# Substitutions in a minibinder against a KilA-N domain

The binder covered a mostly helical surface of the bacterial KilA-N DNA-binding domain protein, where leucine, isoleucine and methionine side chains lay among charged and polar ones. The starting design had 66 residues in three helices.

Target sequence: MDEIIPVENITSLIYQIRGYKVMLDKDLAELYGVETKRLKEQVRRNMERFPEDFMFELSQDEHENLRSQFATSSWGGTRYVPMAFTEHGVLMLSSVLKSDKAIQVNIQIMRAFTRLRQLVLDSS

Starting binder: QSFLDIFGSEEELRQYAIEPLKLAIAIYSAQLKRYEAKGTPEAKKTAKILRDAIAYFKRRLAKAEQ

In silico complex, binder last:
């Protein structure tokens, strides 16, 4: 049985890059319980579903700036390039992931985005 | 108020919310059809989760369009 992920845990993994609210491949893979390499392979096999406003790869400068925001360490060497997914991109990931767990987690992530937007609207 | 800073206005935020809701309903509905065709107990469990999620997003879409 899959556990409920607290909304706060999901929202803490949302970054703003290039004016988009995004989540990173590493964090999404961890939430889905799959390897980052496997997730990235599925995206690359289905690139037609991921236009630039759904998914983009970080520049080296963007990657280095984000590394300073993590408590521990950088990802791999200079050839590792994180993928960033907007809300639309995260939703599209559910169409390329084959795991029942990944679908259930994806729904929780999408509910978190929806709830966060409503909280902002209600407070205005 | 980071979302309002990004979108510039409440109206822009509301319009931005409608598109993800419509896309979610479309994608999860397609997945629901696939899971309903399987017939395993795990597929039936996932189908129920998808149905509940679709219902949730439809309610949110209706409110956003008011």
């Amino acid at each position: 049985m899959d556990e409920i992920i607290p909304v706060e845990n999901i929202t803490s993994l949302i970054y703003q890059i290039r004016g988009y609210k995004v989540m990173l491949d590493k964090d999404l893979a961890e939430l889905y319980g799959v390897e980052t390499k496997r997730l990235k392979e599925q995206v690359r096999r289905n690139m037609e579903r991921f236009p630039e406003d759904f998914m983009f790869e970080l520049s080296q400068d963007e990657h280095e700036n984000l590394r300073s925001q993590f408590a521990t360490s950088s990802w791999g060497g200079t050839r590792y390039v994180p993928m960033a997914f907007t809300e639309h991109g995260v939703l599209m990931l559910s169409s390329v992931l084959k795991s029942d767990k990944a679908i259930q987690v994806n729904i929780q992530i999408m509910r978190a985005f929806t709830r966060l937007r409503q909280l902002v609207l209600d407070s205005s | 108020q980071s979302f309002l800073d990004i979108f510039g206005s409440e109206e822009e935020l509301r319009q931005y919310a409608i598109e993800p809701l419509k896309l979610a309903i479309a994608i999860y509905s397609a997945q629901l059809k696939r899971y309903e065709a399987k017939g395993t107990p795990e597929a039936k469990k996932t189908a129920k989760i998808l149905r509940d999620a679709i219902a949730y997003f439809k309610r949110r879409l209706a409110k956003a369009e008011q």

All structures were predicted, and effects on binding were computed from those models rather than measured. Each mutant was made from, and compared with, the best design so far, called the reference.

## F3Q, A24L and I49L

Binder F3 rested on target L116 and V120, A24 on target L91, and I49 on target Q104. The prediction suggested that these substitutions together might make the binder less potent. No reliable pose emerged, so contacts could not explain the loss.

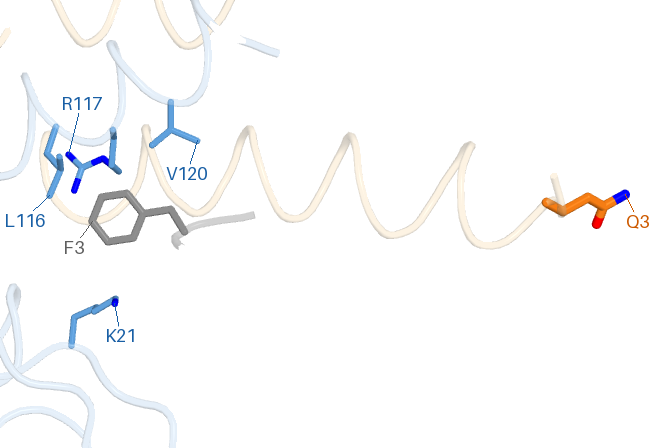
F3Q overlaid on the reference pose, with the old side chain gray, the new one orange, and target K21, L116, R117 and V120 blue. Here and below, any dashes link polar atoms that lie close in one sampled model; the discussion ignores those that don't recur across predictions.

## I6Y, A17W and Q31S

Binder I6 lay against target K21 and A17 against target R117, while Q31 hydrogen-bonded to the target's S94 backbone. Predicted binding deteriorated. The binder sat differently, with Y6 grazing the target's N-terminus, W17 on target D100 and Q104, and S31 bonded to target H88. The bulkier rings or the shortened glutamine may have disfavored the original pose.

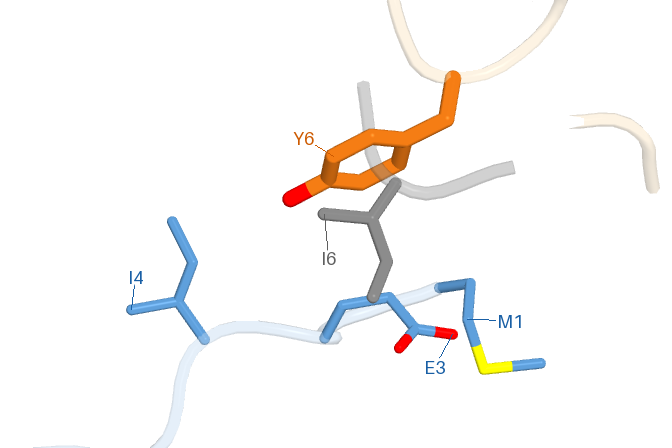
I6Y near target M1, E3 and I4, with the old binder overlaid on the new pose.

## P20M

Binder P20, in the second helix, contacted target E87 and H88. Methionine seemed to help predicted binding greatly, and this mutant became the reference. M20 kept both partners and reached target R117, while binder F3 gained target F113. The longer, flexible side chain probably filled the site better, and removing proline may also have steadied the helix.

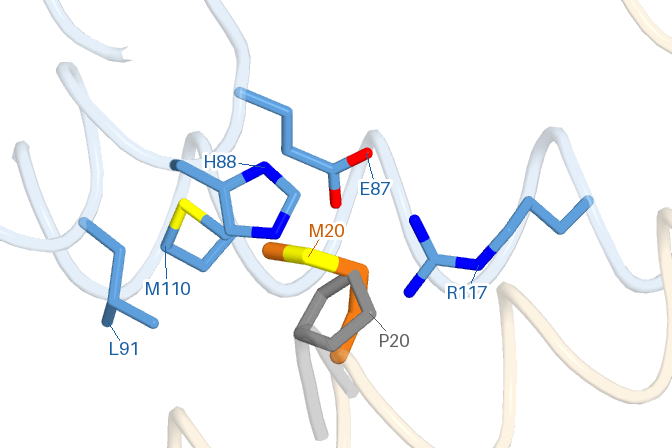
P20M among target E87, H88, L91, M110 and R117.

## A17S

Binder A17 now only grazed target R117. With serine there, the binder was expected to bind about as strongly, and alanine was retained. S17 hydrogen-bonded to R117, and binder E19 to target H88, but a backbone bond to target K21 disappeared. The new bonds may merely have repaid that loss and the cost of displacing water.

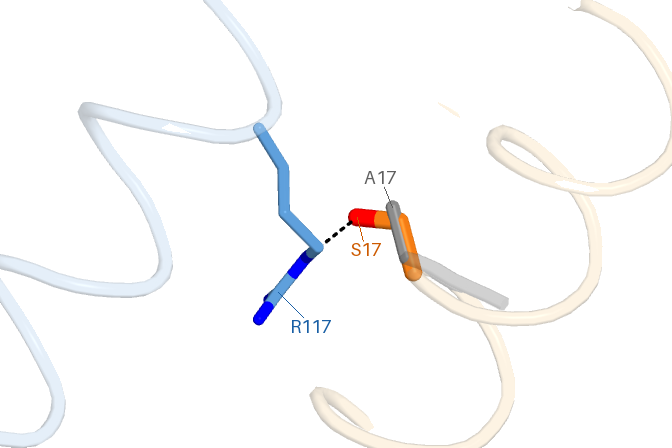
A17S beside target R117.

## R14K

Binder R14, in the second helix, made marginal contact with target L121. The model rated lysine a probable wash, and it was not kept. K14 was equally peripheral, so exchanging one positive side chain for another presumably changed little.

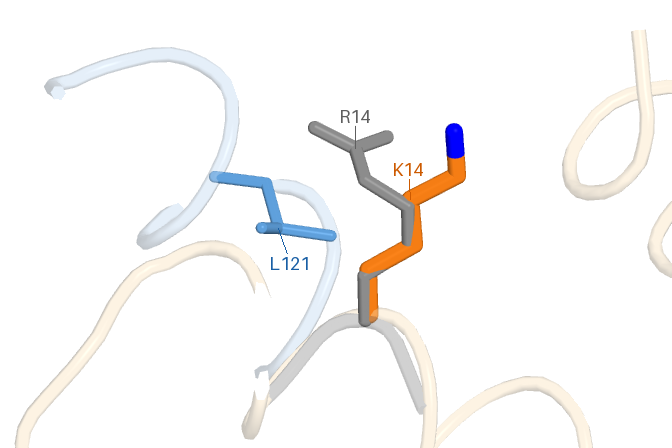
R14K beside target L121.

## I27R

Binder I27 nestled against target L91 and M92. The prediction indicated that arginine might render the binder far less potent. The mutant could not be placed with confidence. A likely cause was the cost of burying a charge against two nonpolar side chains.

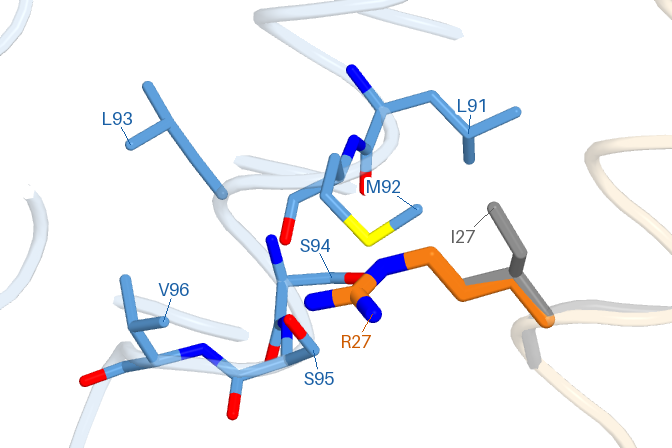
I27R overlaid on the reference pose, near target L91 through V96.

## F57E

Binder F57, in the third helix, lay on target M110 and R111. Computed binding fell sharply against the reference. E57 found no lasting partner, despite the nearby arginine, and binder Y28 lost its hydrogen bond to target N106. This site apparently needed broad nonpolar contact more than a complementary charge.

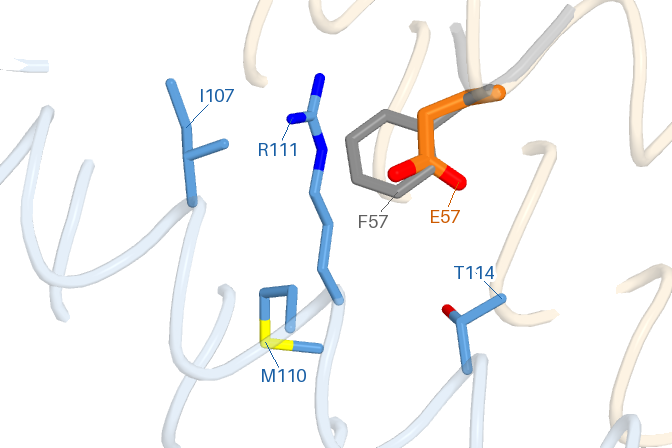
F57E near target I107, M110, R111 and T114.

## L23A

Binder L23 leaned on target L91. Trimming it seemed not to matter for modelled binding, and the reference stood. A23 scarcely reached L91, and at target H88 a contact from binder Y16 gave way to a hydrogen bond from binder E19. Other binder residues probably covered L91 well enough.

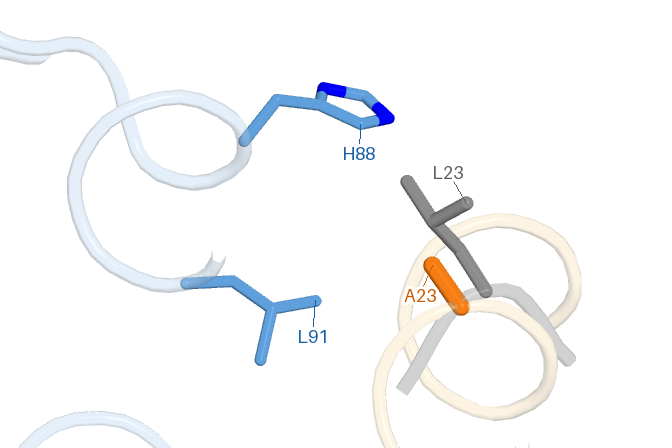
L23A beside target H88 and L91.

## L13I, Y28F and F57I

Binder L13 contacted target R117, V120 and L121, and F57 covered target M110 and R111. Binder Y28 met target L91, I107 and M110 and hydrogen-bonded to N106. With all three replaced, the binder was predicted to bind much less strongly.

Each position lost target partners: V120 for I13, L91 and N106 for F28, and R111 for I57. Although nonpolar character was preserved, altered shapes and a missing hydroxyl may have added up to a looser fit. Their shares could not be separated.

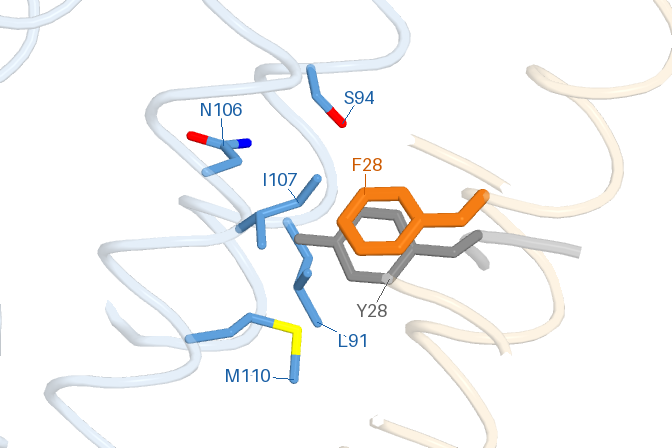
Y28F among target L91, S94, N106, I107 and M110.

## F3Y, E10K and L21E

Binder F3 touched target I14, K21 and F113, E10 lay on target L121, and L21 brushed target T114. The combination was computed to be a probable improvement and became the reference.

Y3 hydrogen-bonded to target E87 while lying against K21, L116, R117 and V120. K10 kept target L121 and bonded to the S123 backbone. E21 formed a hydrogen bond with target T114 and a salt bridge with R117. Pairing polar groups around the nonpolar contacts plausibly helped, although no single substitution could be credited.

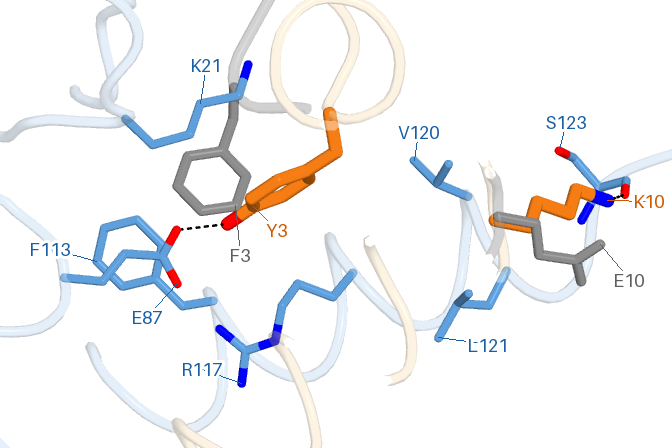
F3Y and E10K near target K21, E87, R117, L121 and S123, with the old binder overlaid on the new pose.

## Q1M

The binder's N-terminal Q1 hydrogen-bonded to target Q16 and made a backbone bond with target K21. The model suggested that methionine might leave the binder equally potent, and it was not adopted. M1 kept the backbone bond and still touched Q16, so the lost side-chain bond was probably worth little.

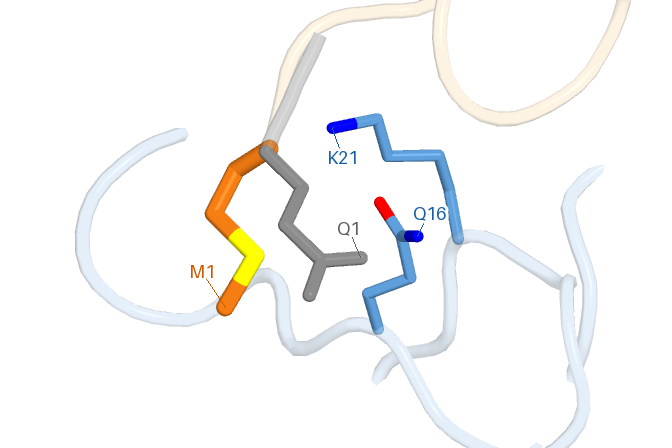
Q1M beside target Q16 and K21.

## T46L

Binder T46, in the third helix, skimmed target D100 and I103. Predicted binding held steady, and threonine stayed. L46 made fuller contact with I103, perhaps too near the edge of the interface to count.

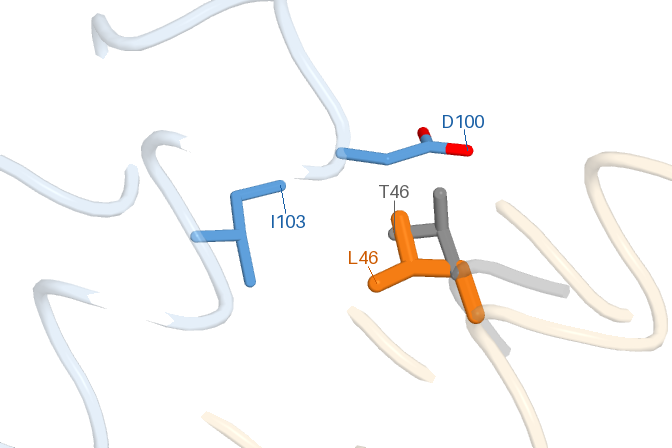
T46L beside target D100 and I103.

## I27F

In this reference, binder I27 rested on target L91. Phenylalanine appeared to make no difference to computed binding and was not carried forward. F27 reached target M92 as well, but binder L23 lost its hold on target H88 and L91, so the changes may have cancelled. Tolerance of a large ring suggested that arginine's problem had been charge more than size.

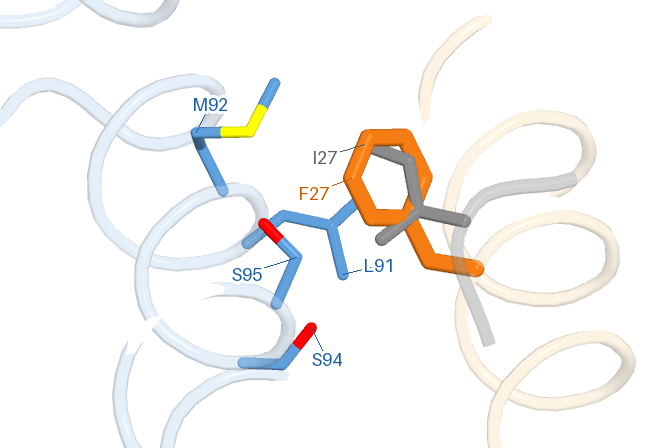
I27F among target L91, M92, S94 and S95.

## E21L, K45Y and F57K

Binder E21 bonded to target T114 and R117, K45 had no stable partner, and F57 covered target M110 and R111. So substituted, the binder was expected to bind far more weakly. L21 made no persistent contact, Y45 only brushed target Q104, and K57 hardly reached target T114. Losing the ring at 57 was a plausible cause, given F57E, but the broken salt bridge may have contributed.

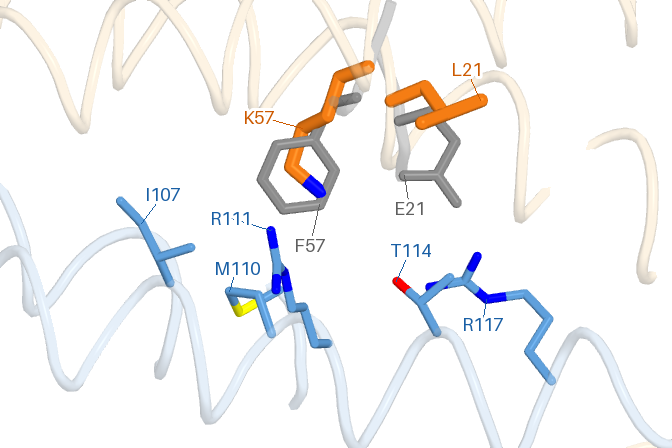
F57K and E21L near target I107, M110, R111, T114 and R117.

## Y3F, K10E and M20P

Binder Y3 hydrogen-bonded to target E87, K10 bonded to the target's S123 backbone, and M20 spanned target E87, H88 and R117. Restoring the starting residues gave a probable large impairment in predicted binding. No dependable pose remained to interpret, though the earlier P20M result made proline a suspect. This mutant differed from the start only by E21, which apparently could not sustain the gains alone.

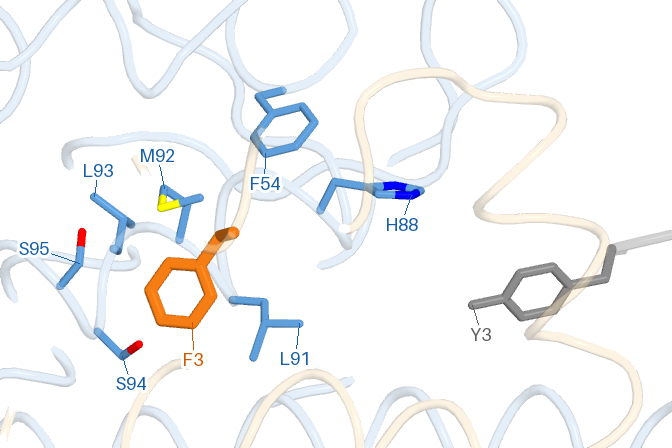
Y3F overlaid on the reference pose, with target F54, H88 and L91 through S95.

## S2D, I6V and K10R

Binder S2 lightly touched target Q16, K21 and V120, and I6 lay across target Q16, G19, Y20 and K21. Binder K10 engaged target L121 and S123. The prediction suggested that this mutant might be less potent than the reference.

D2 only grazed target K21, V6 retained that residue alone, and binder Q1 lost its backbone bond to it. R10 hydrogen-bonded to the target backbone at V120, L121 and S123, which seemingly did not offset the looser fit of the binder's N-terminal region.

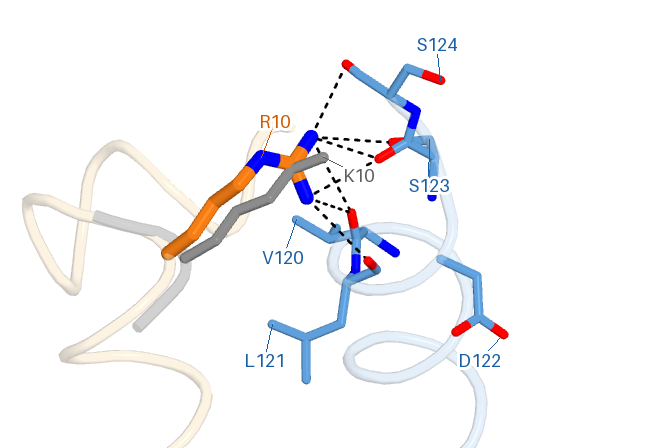
K10R beside target V120 through S124.

## The resulting design and the target's preferences

The best design carried P20M, F3Y, E10K and L21E. It was predicted to bind far better than the start, with a confidently modelled interface.

Final binder: QSYLDIFGSKEELRQYAIEMEKLAIAIYSAQLKRYEAKGTPEAKKTAKILRDAIAYFKRRLAKAEQ

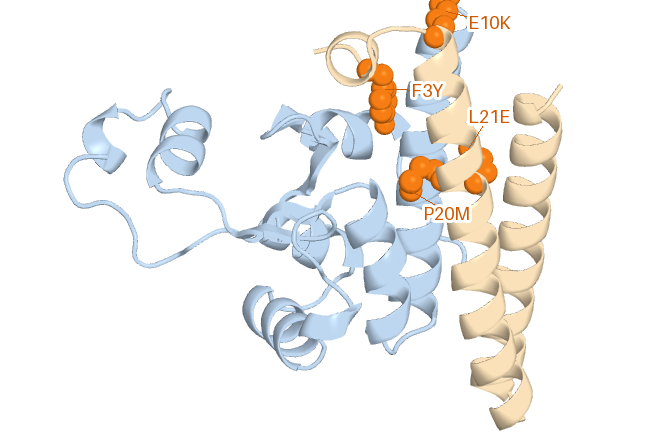
The whole final complex, with the target pale blue, the binder pale orange, and side chains that differ from the start as orange spheres.

The predictions favored nonpolar side chains at three binder positions: methionine at 20 against target E87, H88 and R117, isoleucine or phenylalanine at 27 on target L91, and phenylalanine at 57 over target M110 and R111. They disfavored proline at 20, arginine at 27 and glutamate at 57.

Evidence from combined substitutions was less specific. It favored keeping binder I6, L13 and Y28, where even conservative replacements shed contacts. It also favored tyrosine at 3 for target E87, lysine at 10 for the target's S123 backbone, and glutamate at 21 for target T114 and R117. Binder positions 1, 14, 17, 23 and 46 tolerated the substitutions tried, and extra contacts there brought no predicted gain.